How does a binder grip a surface where oily side chains, charged groups and exposed backbone lie side by side? That is the problem posed by this site on a type II toxin-antitoxin system RelE/ParE family toxin from Pseudomonadota. Covering nonpolar groups is favorable, but polar groups buried along the way need partners to replace water.

Target sequence: MTLEPVSGAAKRAFDKLPKDAKEDFAKALQDVMNGRTPSMDFNPLNDLGKGIKGVIELKINGSPAYRTVYVAKFNNKVYLLHAFTKTTNGVDKQAMSVVVKRYKEIPK

Starting nanobody sequence: QVQLVESGGGLVRTGGSLRLSCAASGSLSSDHVMKWYRQAPGLQREWIATINPKGTVNYASSVEGRFTGSRENEETVYLYLNNLEPEDTAVYYCEVVDFEESKQYWGQGTQVTVSS

A model of the two together, with the target as the first chain:
Amino acid sequence: MTLEPVSGAAKRAFDKLPKDAKEDFAKALQDVMNGRTPSMDFNPLNDLGKGIKGVIELKINGSPAYRTVYVAKFNNKVYLLHAFTKTTNGVDKQAMSVVVKRYKEIPK
Amino acid sequence: QVQLVESGGGLVRTGGSLRLSCAASGSLSSDHVMKWYRQAPGLQREWIATINPKGTVNYASSVEGRFTGSRENEETVYLYLNNLEPEDTAVYYCEVVDFEESKQYWGQGTQVTVSS
């Protein structure tokens, strides 16, 4: 599989992360591109709306915490949807709204 | 529906060892992964290890070298806790992630207590 940001906005969101976070996420995304399990913590994202499945959130915990969101089930590609600094302890509704929007932008 | 049962927790002294087990039952995809977490009192849940279908394990840096994960089969994994310290005291949880359904399932946890 190859890695592709779904849009320029998705790429910019990832590029805003600190260098160390980007390096850790890049290593985990490389595992996914090679059909392996990510070498960091991750969760599937549920409850994103009808027909939205296979969305994975990679997790860097700490203060601050970071997230990168991808889907790897279309066109033999890993689509990067979003990346952000986690500022809340619960569901980040704004970030999830972005994920849902960009999921719909994936070419099919 | 998937059910997870952790076992093997208990009280041990500093420097001791334990083996935790997690058994999954129900309908799971063949590509599911099984994960270990722990939660100490007053702290957020901490990821420890991910065990893929082939038995390859990724570890958090905080436990690498002391804890060893293994997979017996598609439904059962272990976590070997070695050289335990009081800060390893926590409830240890198993999680299963089903990629096809974008679902995760949690066990109820098993308590590990390390006395000085």

Numbering is sequential along each chain and follows no antibody scheme. All structures and binding outcomes here come from computational prediction, not measurement. Each trial modifies the reference, the best design so far.

## Trial 1: position 99

Phenylalanine 99 to leucine alters a residue in the binder's CDR3 loop that rests against target Phe42 and Ile56. Would the binder be predicted to hold more firmly?

Yes, and this variant becomes the reference. Leu99 only grazes the same two residues, so the contacts do not explain the gain.

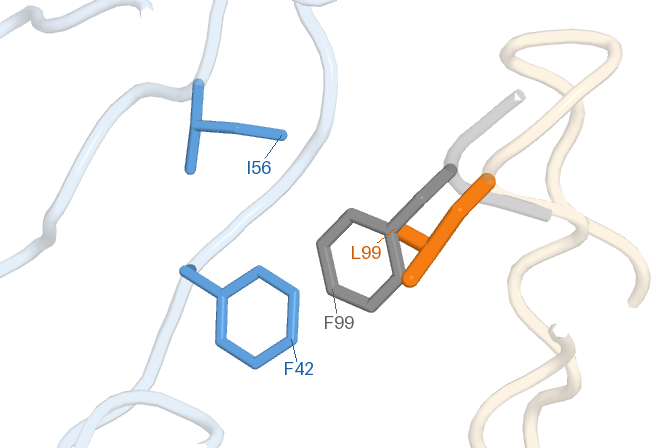
Phenylalanine 99 to leucine, with the old side chain gray, the new one orange, and target Phe42 and Ile56 blue. Each close-up shows one of several predicted models, with close polar atoms joined by dashes; the text follows the consensus of the predictions, so the two can differ.

## Trial 2: position 102

Serine 102 to leucine changes a CDR3 residue whose backbone hydrogen-bonds to target Asn46. Where does the variant land relative to the reference?

Far below it in predicted binding. Leu102 keeps that bond and meets target Pro44 and Gly54, but its bulk may be hard to accommodate so near the target's backbone.

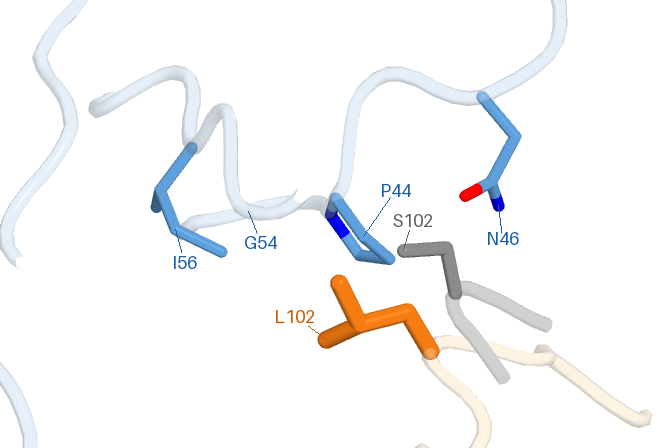
Serine 102 to leucine, with target Pro44, Asn46, Gly54 and Ile56.

## Trial 3: positions 52 and 102

Asparagine 52 to arginine, in CDR2, accompanies serine 102 to glycine. Asn52 brushes target Thr37, while Ser102's backbone bonds to target Asn46. Is the pair expected to outperform the reference?

No, it falls far short. Arg52 hydrogen-bonds to target Thr37 but approaches the likewise positive target Arg36, and Gly102 keeps the backbone bond. Charge repulsion or a floppier loop could be responsible; neither mutation is tested alone.

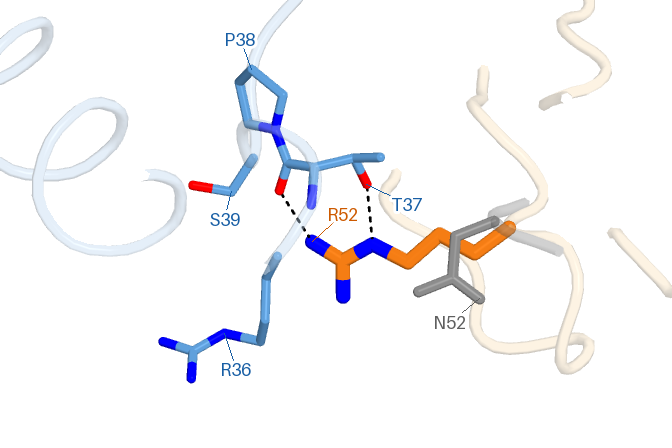
Asparagine 52 to arginine, with target Arg36, Thr37, Pro38 and Ser39.

## Trial 4: position 102

Serine 102 to isoleucine again changes the residue whose backbone bonds to target Asn46. Would the modelled grip tighten?

No, it weakens greatly, and no reliable binding arrangement emerges. Taken with leucine, this suggests little tolerance for large, branched side chains here.

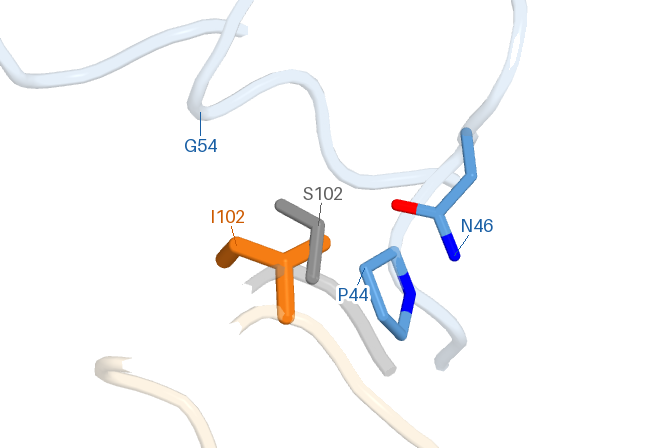
Serine 102 to isoleucine, with target Pro44, Asn46 and Gly54.

## Trial 5: positions 35 and 58

Lysine 35 to tyrosine, in CDR1, joins asparagine 58 to methionine, in CDR2. Lys35 forms a salt bridge with target Asp41, lies against target Phe42 and hydrogen-bonds to its backbone. Asn58 touches target Ser39. Where does the pair land?

Far below the reference in the prediction, with a placement too uncertain to give contacts. Losing the salt bridge is a plausible cause, though methionine may contribute.

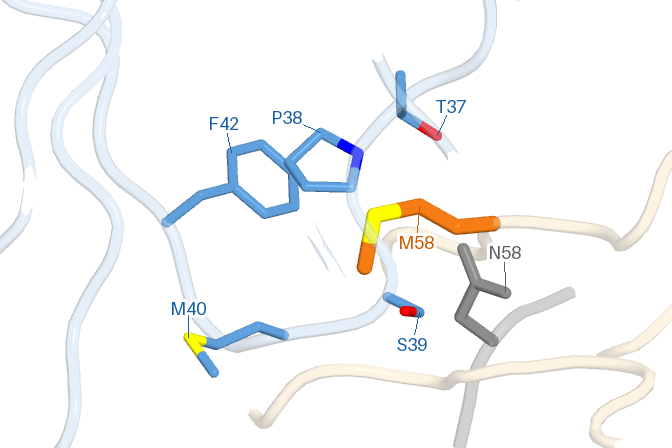
Asparagine 58 to methionine, with target Thr37, Pro38, Ser39, Met40 and Phe42.

## Trial 6: positions 103 and 104

CDR3 receives lysine 103 to isoleucine and glutamine 104 to asparagine. Lys103 has no consistent partner, while Gln104 contacts target Asn43 and Pro44, hydrogen-bonding to the former. Does the variant outperform the reference in predicted binding?

It does, and both mutations carry forward. Ile103 skims target Pro44, and Asn104 rests on that proline while hydrogen-bonding to target Asn46. Binder Leu99 now settles against target Phe42 and Ile56, and binder Glu101 forms a salt bridge with target Lys53. The whole loop seems better seated, although neither mutation alone can be credited.

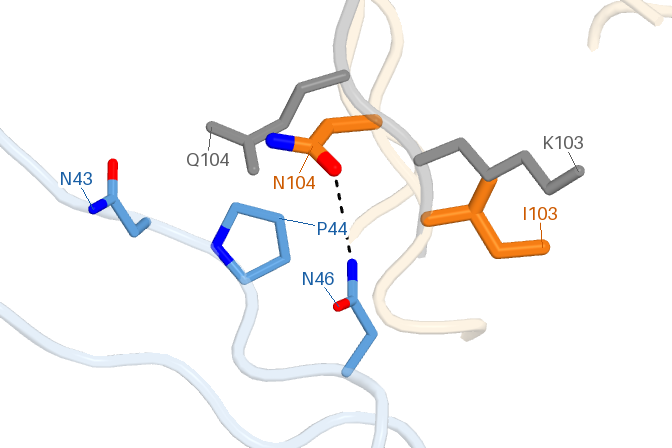
Lysine 103 to isoleucine and glutamine 104 to asparagine, with target Asn43, Pro44 and Asn46.

## Trial 7: position 35

Lysine 35 to phenylalanine replaces the side chain that engages target Asp41 and Phe42. Would the binder be expected to hold more firmly?

No, far less firmly, and it finds no convincing position on the target. A phenyl ring can neither pair with a carboxylate nor donate a hydrogen bond, so the missing charged amine is the likely cause.

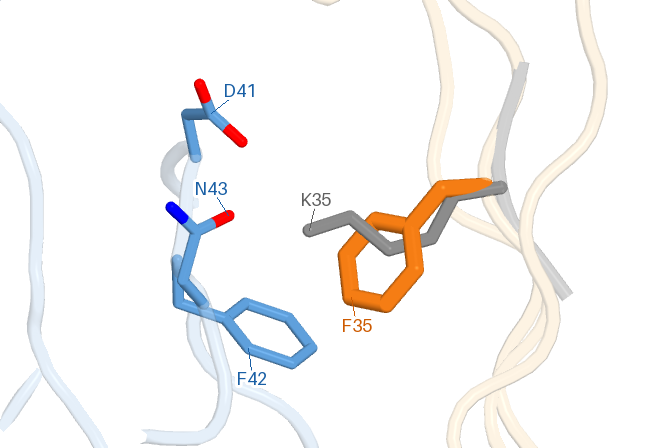
Lysine 35 to phenylalanine, overlaid on the earlier design's pose, with target Asp41, Phe42 and Asn43.

## Trial 8: position 104

Asparagine 104 to serine shortens the side chain that meets target Pro44 and Asn46. Where does its predicted binding land?

Far below the reference. Ser104 makes no lasting contact, binder Leu99 loses its packing, and binder Lys35 no longer leans on target Phe42. Serine is probably too short to anchor this end of the loop.

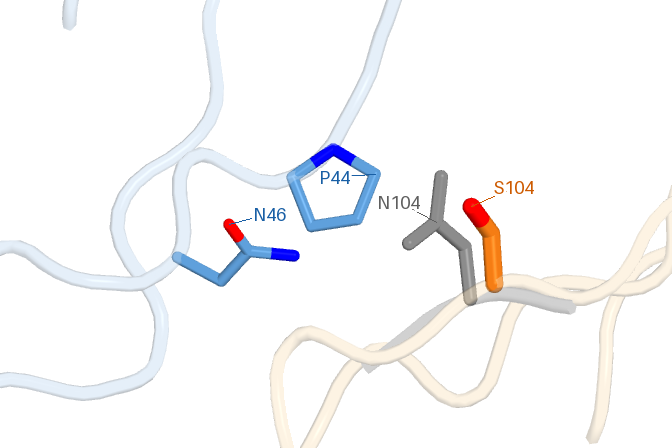
Asparagine 104 to serine, with target Pro44 and Asn46.

## Trial 9: position 99

Leucine 99 to phenylalanine puts the original ring where leucine now contacts target Phe42 and Ile56. Is this predicted to outperform the reference?

No, it underperforms. Phe99 has the same partners, so contacts alone offer no explanation. Leucine is preferred in both backgrounds, perhaps because its shape fits better.

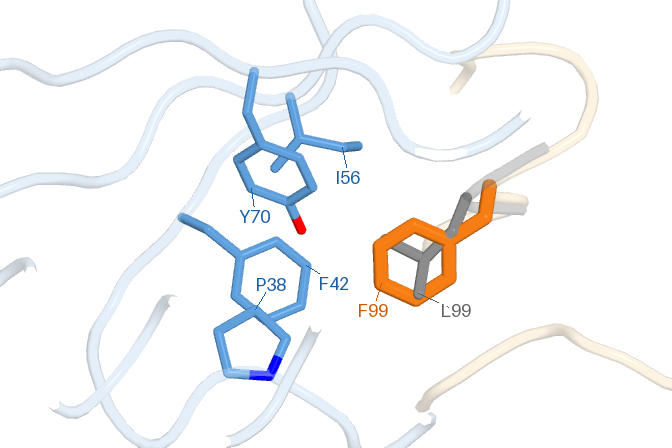
Leucine 99 to phenylalanine, with target Pro38, Phe42, Ile56 and Tyr70.

## Trial 10: position 52

Asparagine 52 to serine trims the CDR2 residue that lightly touches target Thr37. Would the computed hold be firmer?

Yes, and Ser52 joins the reference. It touches target Thr37 just as lightly, leaving the gain unexplained by contacts. A small polar group may simply sit more easily at this edge.

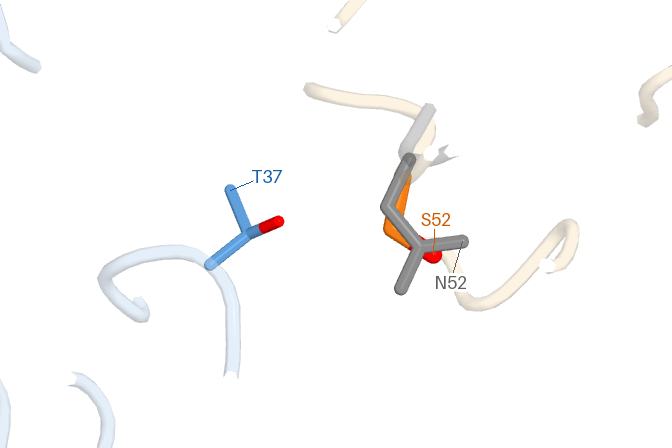
Asparagine 52 to serine, with target Thr37.

## Trial 11: position 33

Valine 33 to proline changes a CDR1 residue lying against target Thr37. Where does the prediction place it?

On par with the reference, so valine stays. Pro33 reaches target Phe42 as well as Thr37, but contacts elsewhere both form and break, possibly cancelling out.

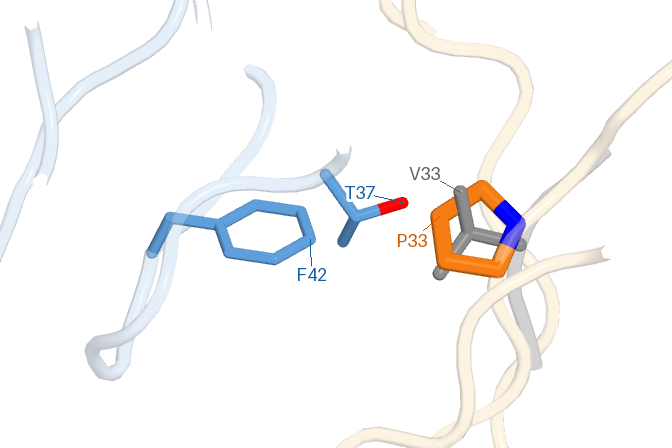
Valine 33 to proline, with target Thr37 and Phe42.

## Trial 12: position 58

Asparagine 58 to aspartate replaces an amide that touches target Ser39 and hydrogen-bonds to the backbone of target Pro38. Does it beat the reference in modelled binding?

No, it does worse. Asp58 retains the contact but loses the bond. The likely difficulty is a negative charge, with no hydrogen to donate, near a backbone carbonyl.

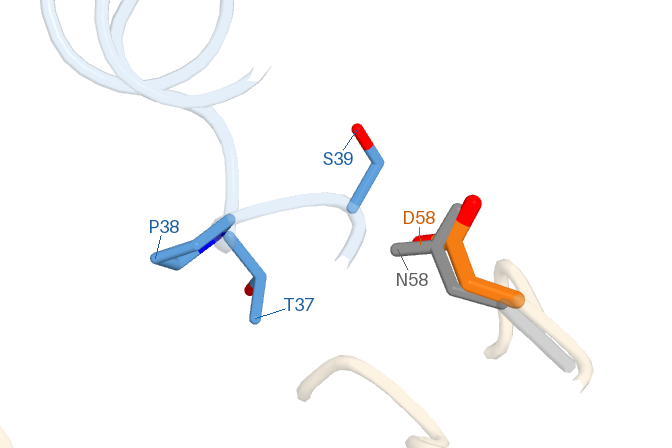
Asparagine 58 to aspartate, with target Thr37, Pro38 and Ser39.

## Trial 13: position 56

Threonine 56 to asparagine alters a CDR2 residue with no regular target contact. Would the predicted hold strengthen?

No, it stays about the same, and the reference stands. Asn56 also finds no partner, which probably explains the indifference.

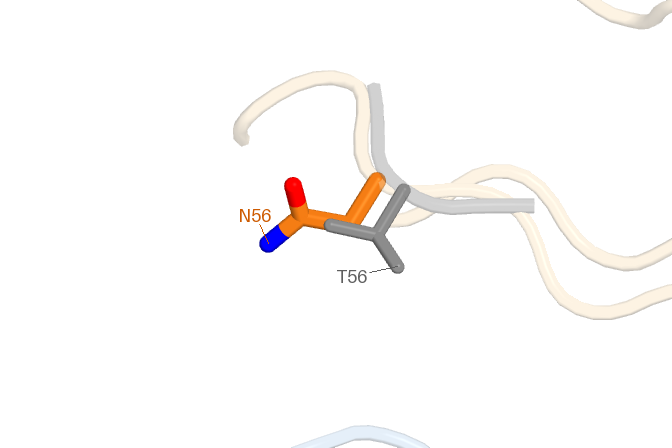
Threonine 56 to asparagine, with no target residue near enough to draw.

## Trial 14: position 54

Lysine 54 to glutamate reverses the charge of another CDR2 residue lacking a stable target contact. Where does this variant land?

Level with the reference in predicted binding, so it is not kept. Glu54 remains unengaged, and presumably solvated. Binder Asn58 loses its bond to target Pro38, suggesting that this bond is not indispensable.

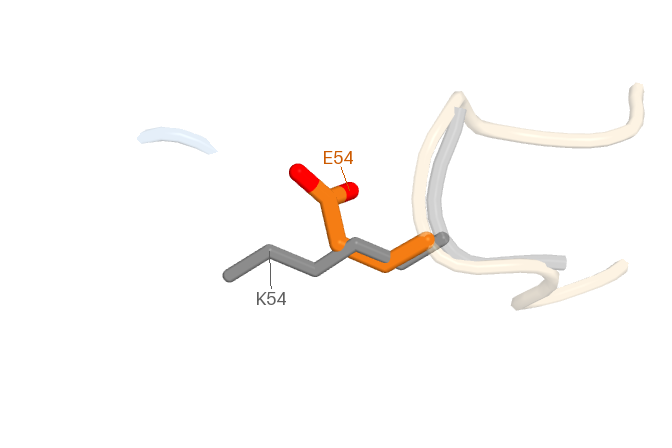
Lysine 54 to glutamate, with no target residue close enough to show.

## Trial 15: position 58

Asparagine 58 to glutamate lengthens and charges the residue that meets target Pro38 and Ser39. Is it expected to outperform the reference?

No, it underperforms by a wide margin. Glu58 still touches target Ser39 but lacks the backbone bond. Since both acids fare poorly, negative charge probably costs more here than the missing bond alone.

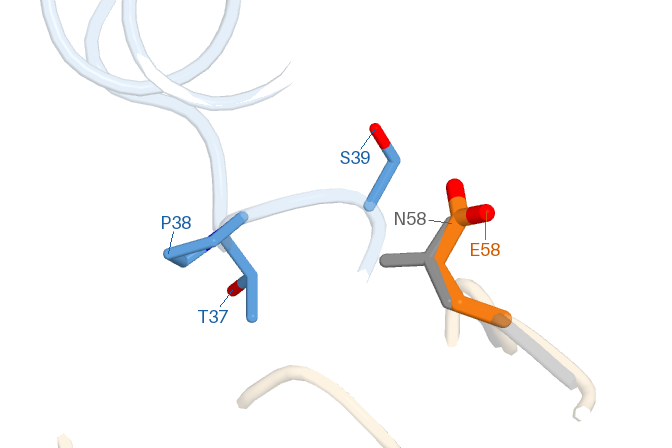
Asparagine 58 to glutamate, with target Thr37, Pro38 and Ser39.

## Trial 16: position 100

Glutamate 100 to aspartate shortens a CDR3 residue hydrogen-bonded to target Gly54, backbone to backbone. Would the modelled binder hold more firmly?

No, about as firmly as before, and glutamate stays. Asp100 keeps that bond and adds one from its backbone to target Lys73. Both use the main chain, so side-chain length may matter little.

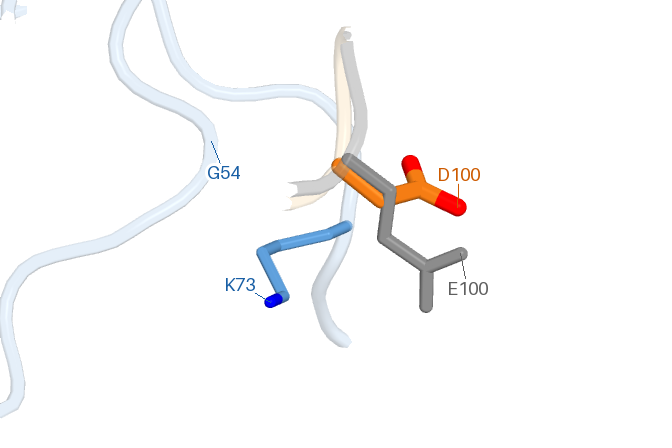
Glutamate 100 to aspartate, with target Gly54 and Lys73.

## Trial 17: position 104

Asparagine 104 to tryptophan puts a large ring where the amide contacts target Pro44 and bonds to target Asn46. Where does computed binding land?

Below the reference. Trp104 covers both residues without the hydrogen bond. Although new bonds appear elsewhere, binder Leu99 loses its packing and binder Glu100 its backbone bond, suggesting that the ring displaces CDR3.

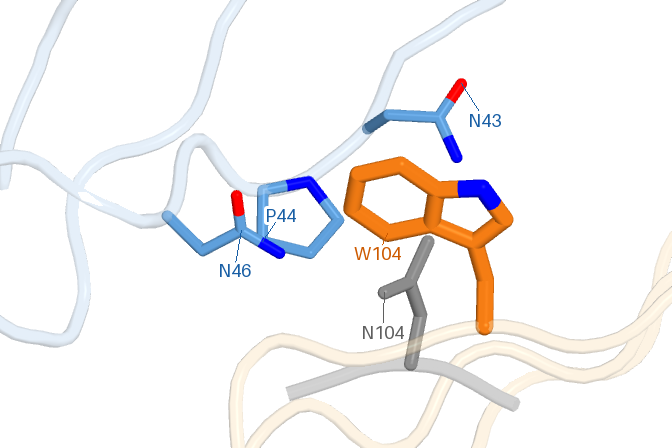
Asparagine 104 to tryptophan, with target Asn43, Pro44 and Asn46.

## Trial 18: position 102

Serine 102 to alanine removes a hydroxyl that now bonds to the backbone of target Gly54 and Val55. Is the variant predicted to outperform the reference?

No, it is on par, and serine remains. Ala102 keeps the backbone bond to target Asn46 and nestles against target Pro44 and Gly54. Set beside leucine and isoleucine, this suggests that small size matters more than the hydroxyl.

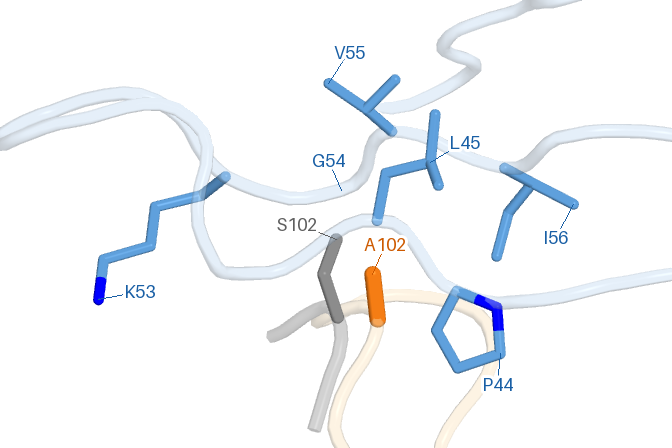
Serine 102 to alanine, with target residues including Pro44, Gly54 and Val55.

## Trial 19: positions 35 and 99

Lysine 35 to methionine comes with leucine 99 to valine. Both old residues contact target Phe42; Lys35 also pairs with target Asp41, and Leu99 meets target Ile56. Would the predicted grip be firmer?

No, it is weaker. Met35 touches target Phe42 without lysine's salt bridge or hydrogen bond, and Val99 reaches only target Ile56. Either loss could account for the decline.

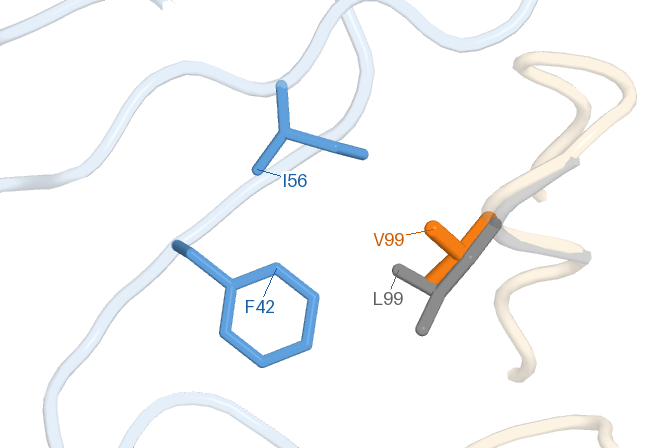
Leucine 99 to valine, with target Phe42 and Ile56.

## What this target wants

The best design is the reference from trial 10, predicted to bind far better than the start. It combines asparagine 52 to serine, phenylalanine 99 to leucine, lysine 103 to isoleucine and glutamine 104 to asparagine.

Final sequence: QVQLVESGGGLVRTGGSLRLSCAASGSLSSDHVMKWYRQAPGLQREWIATISPKGTVNYASSVEGRFTGSRENEETVYLYLNNLEPEDTAVYYCEVVDLEESINYWGQGTQVTVSS

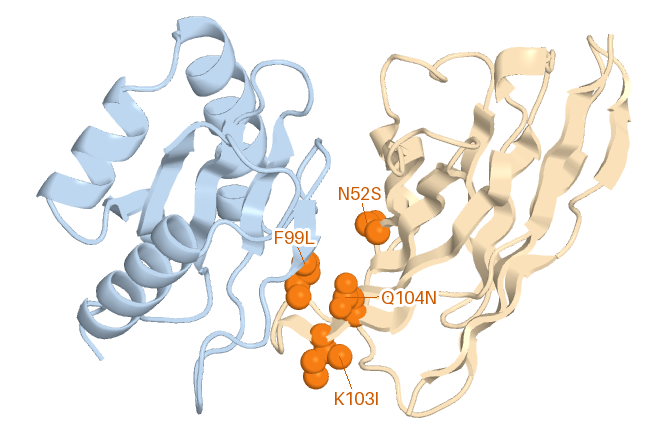
The final complex, with the target pale blue, the binder pale orange, and side chains that differ from the start as orange spheres.

The predictions favor a binder that meets target Asp41 with Lys35, covers target Phe42 and Ile56 with Leu99, and engages target Pro44 and Asn46 with the short amide of Asn104, accompanied by Ile103. Binder Tyr37, Trp47, Thr50, Val97 and Glu101 add contacts but remain untested.

Around this core, the models prefer serine at binder position 52, a neutral amide at 58, and serine or alanine at 102. They disfavor uncharged replacements for Lys35, acids at 58, phenylalanine at 99, bulky branched residues at 102, and either serine or tryptophan at 104.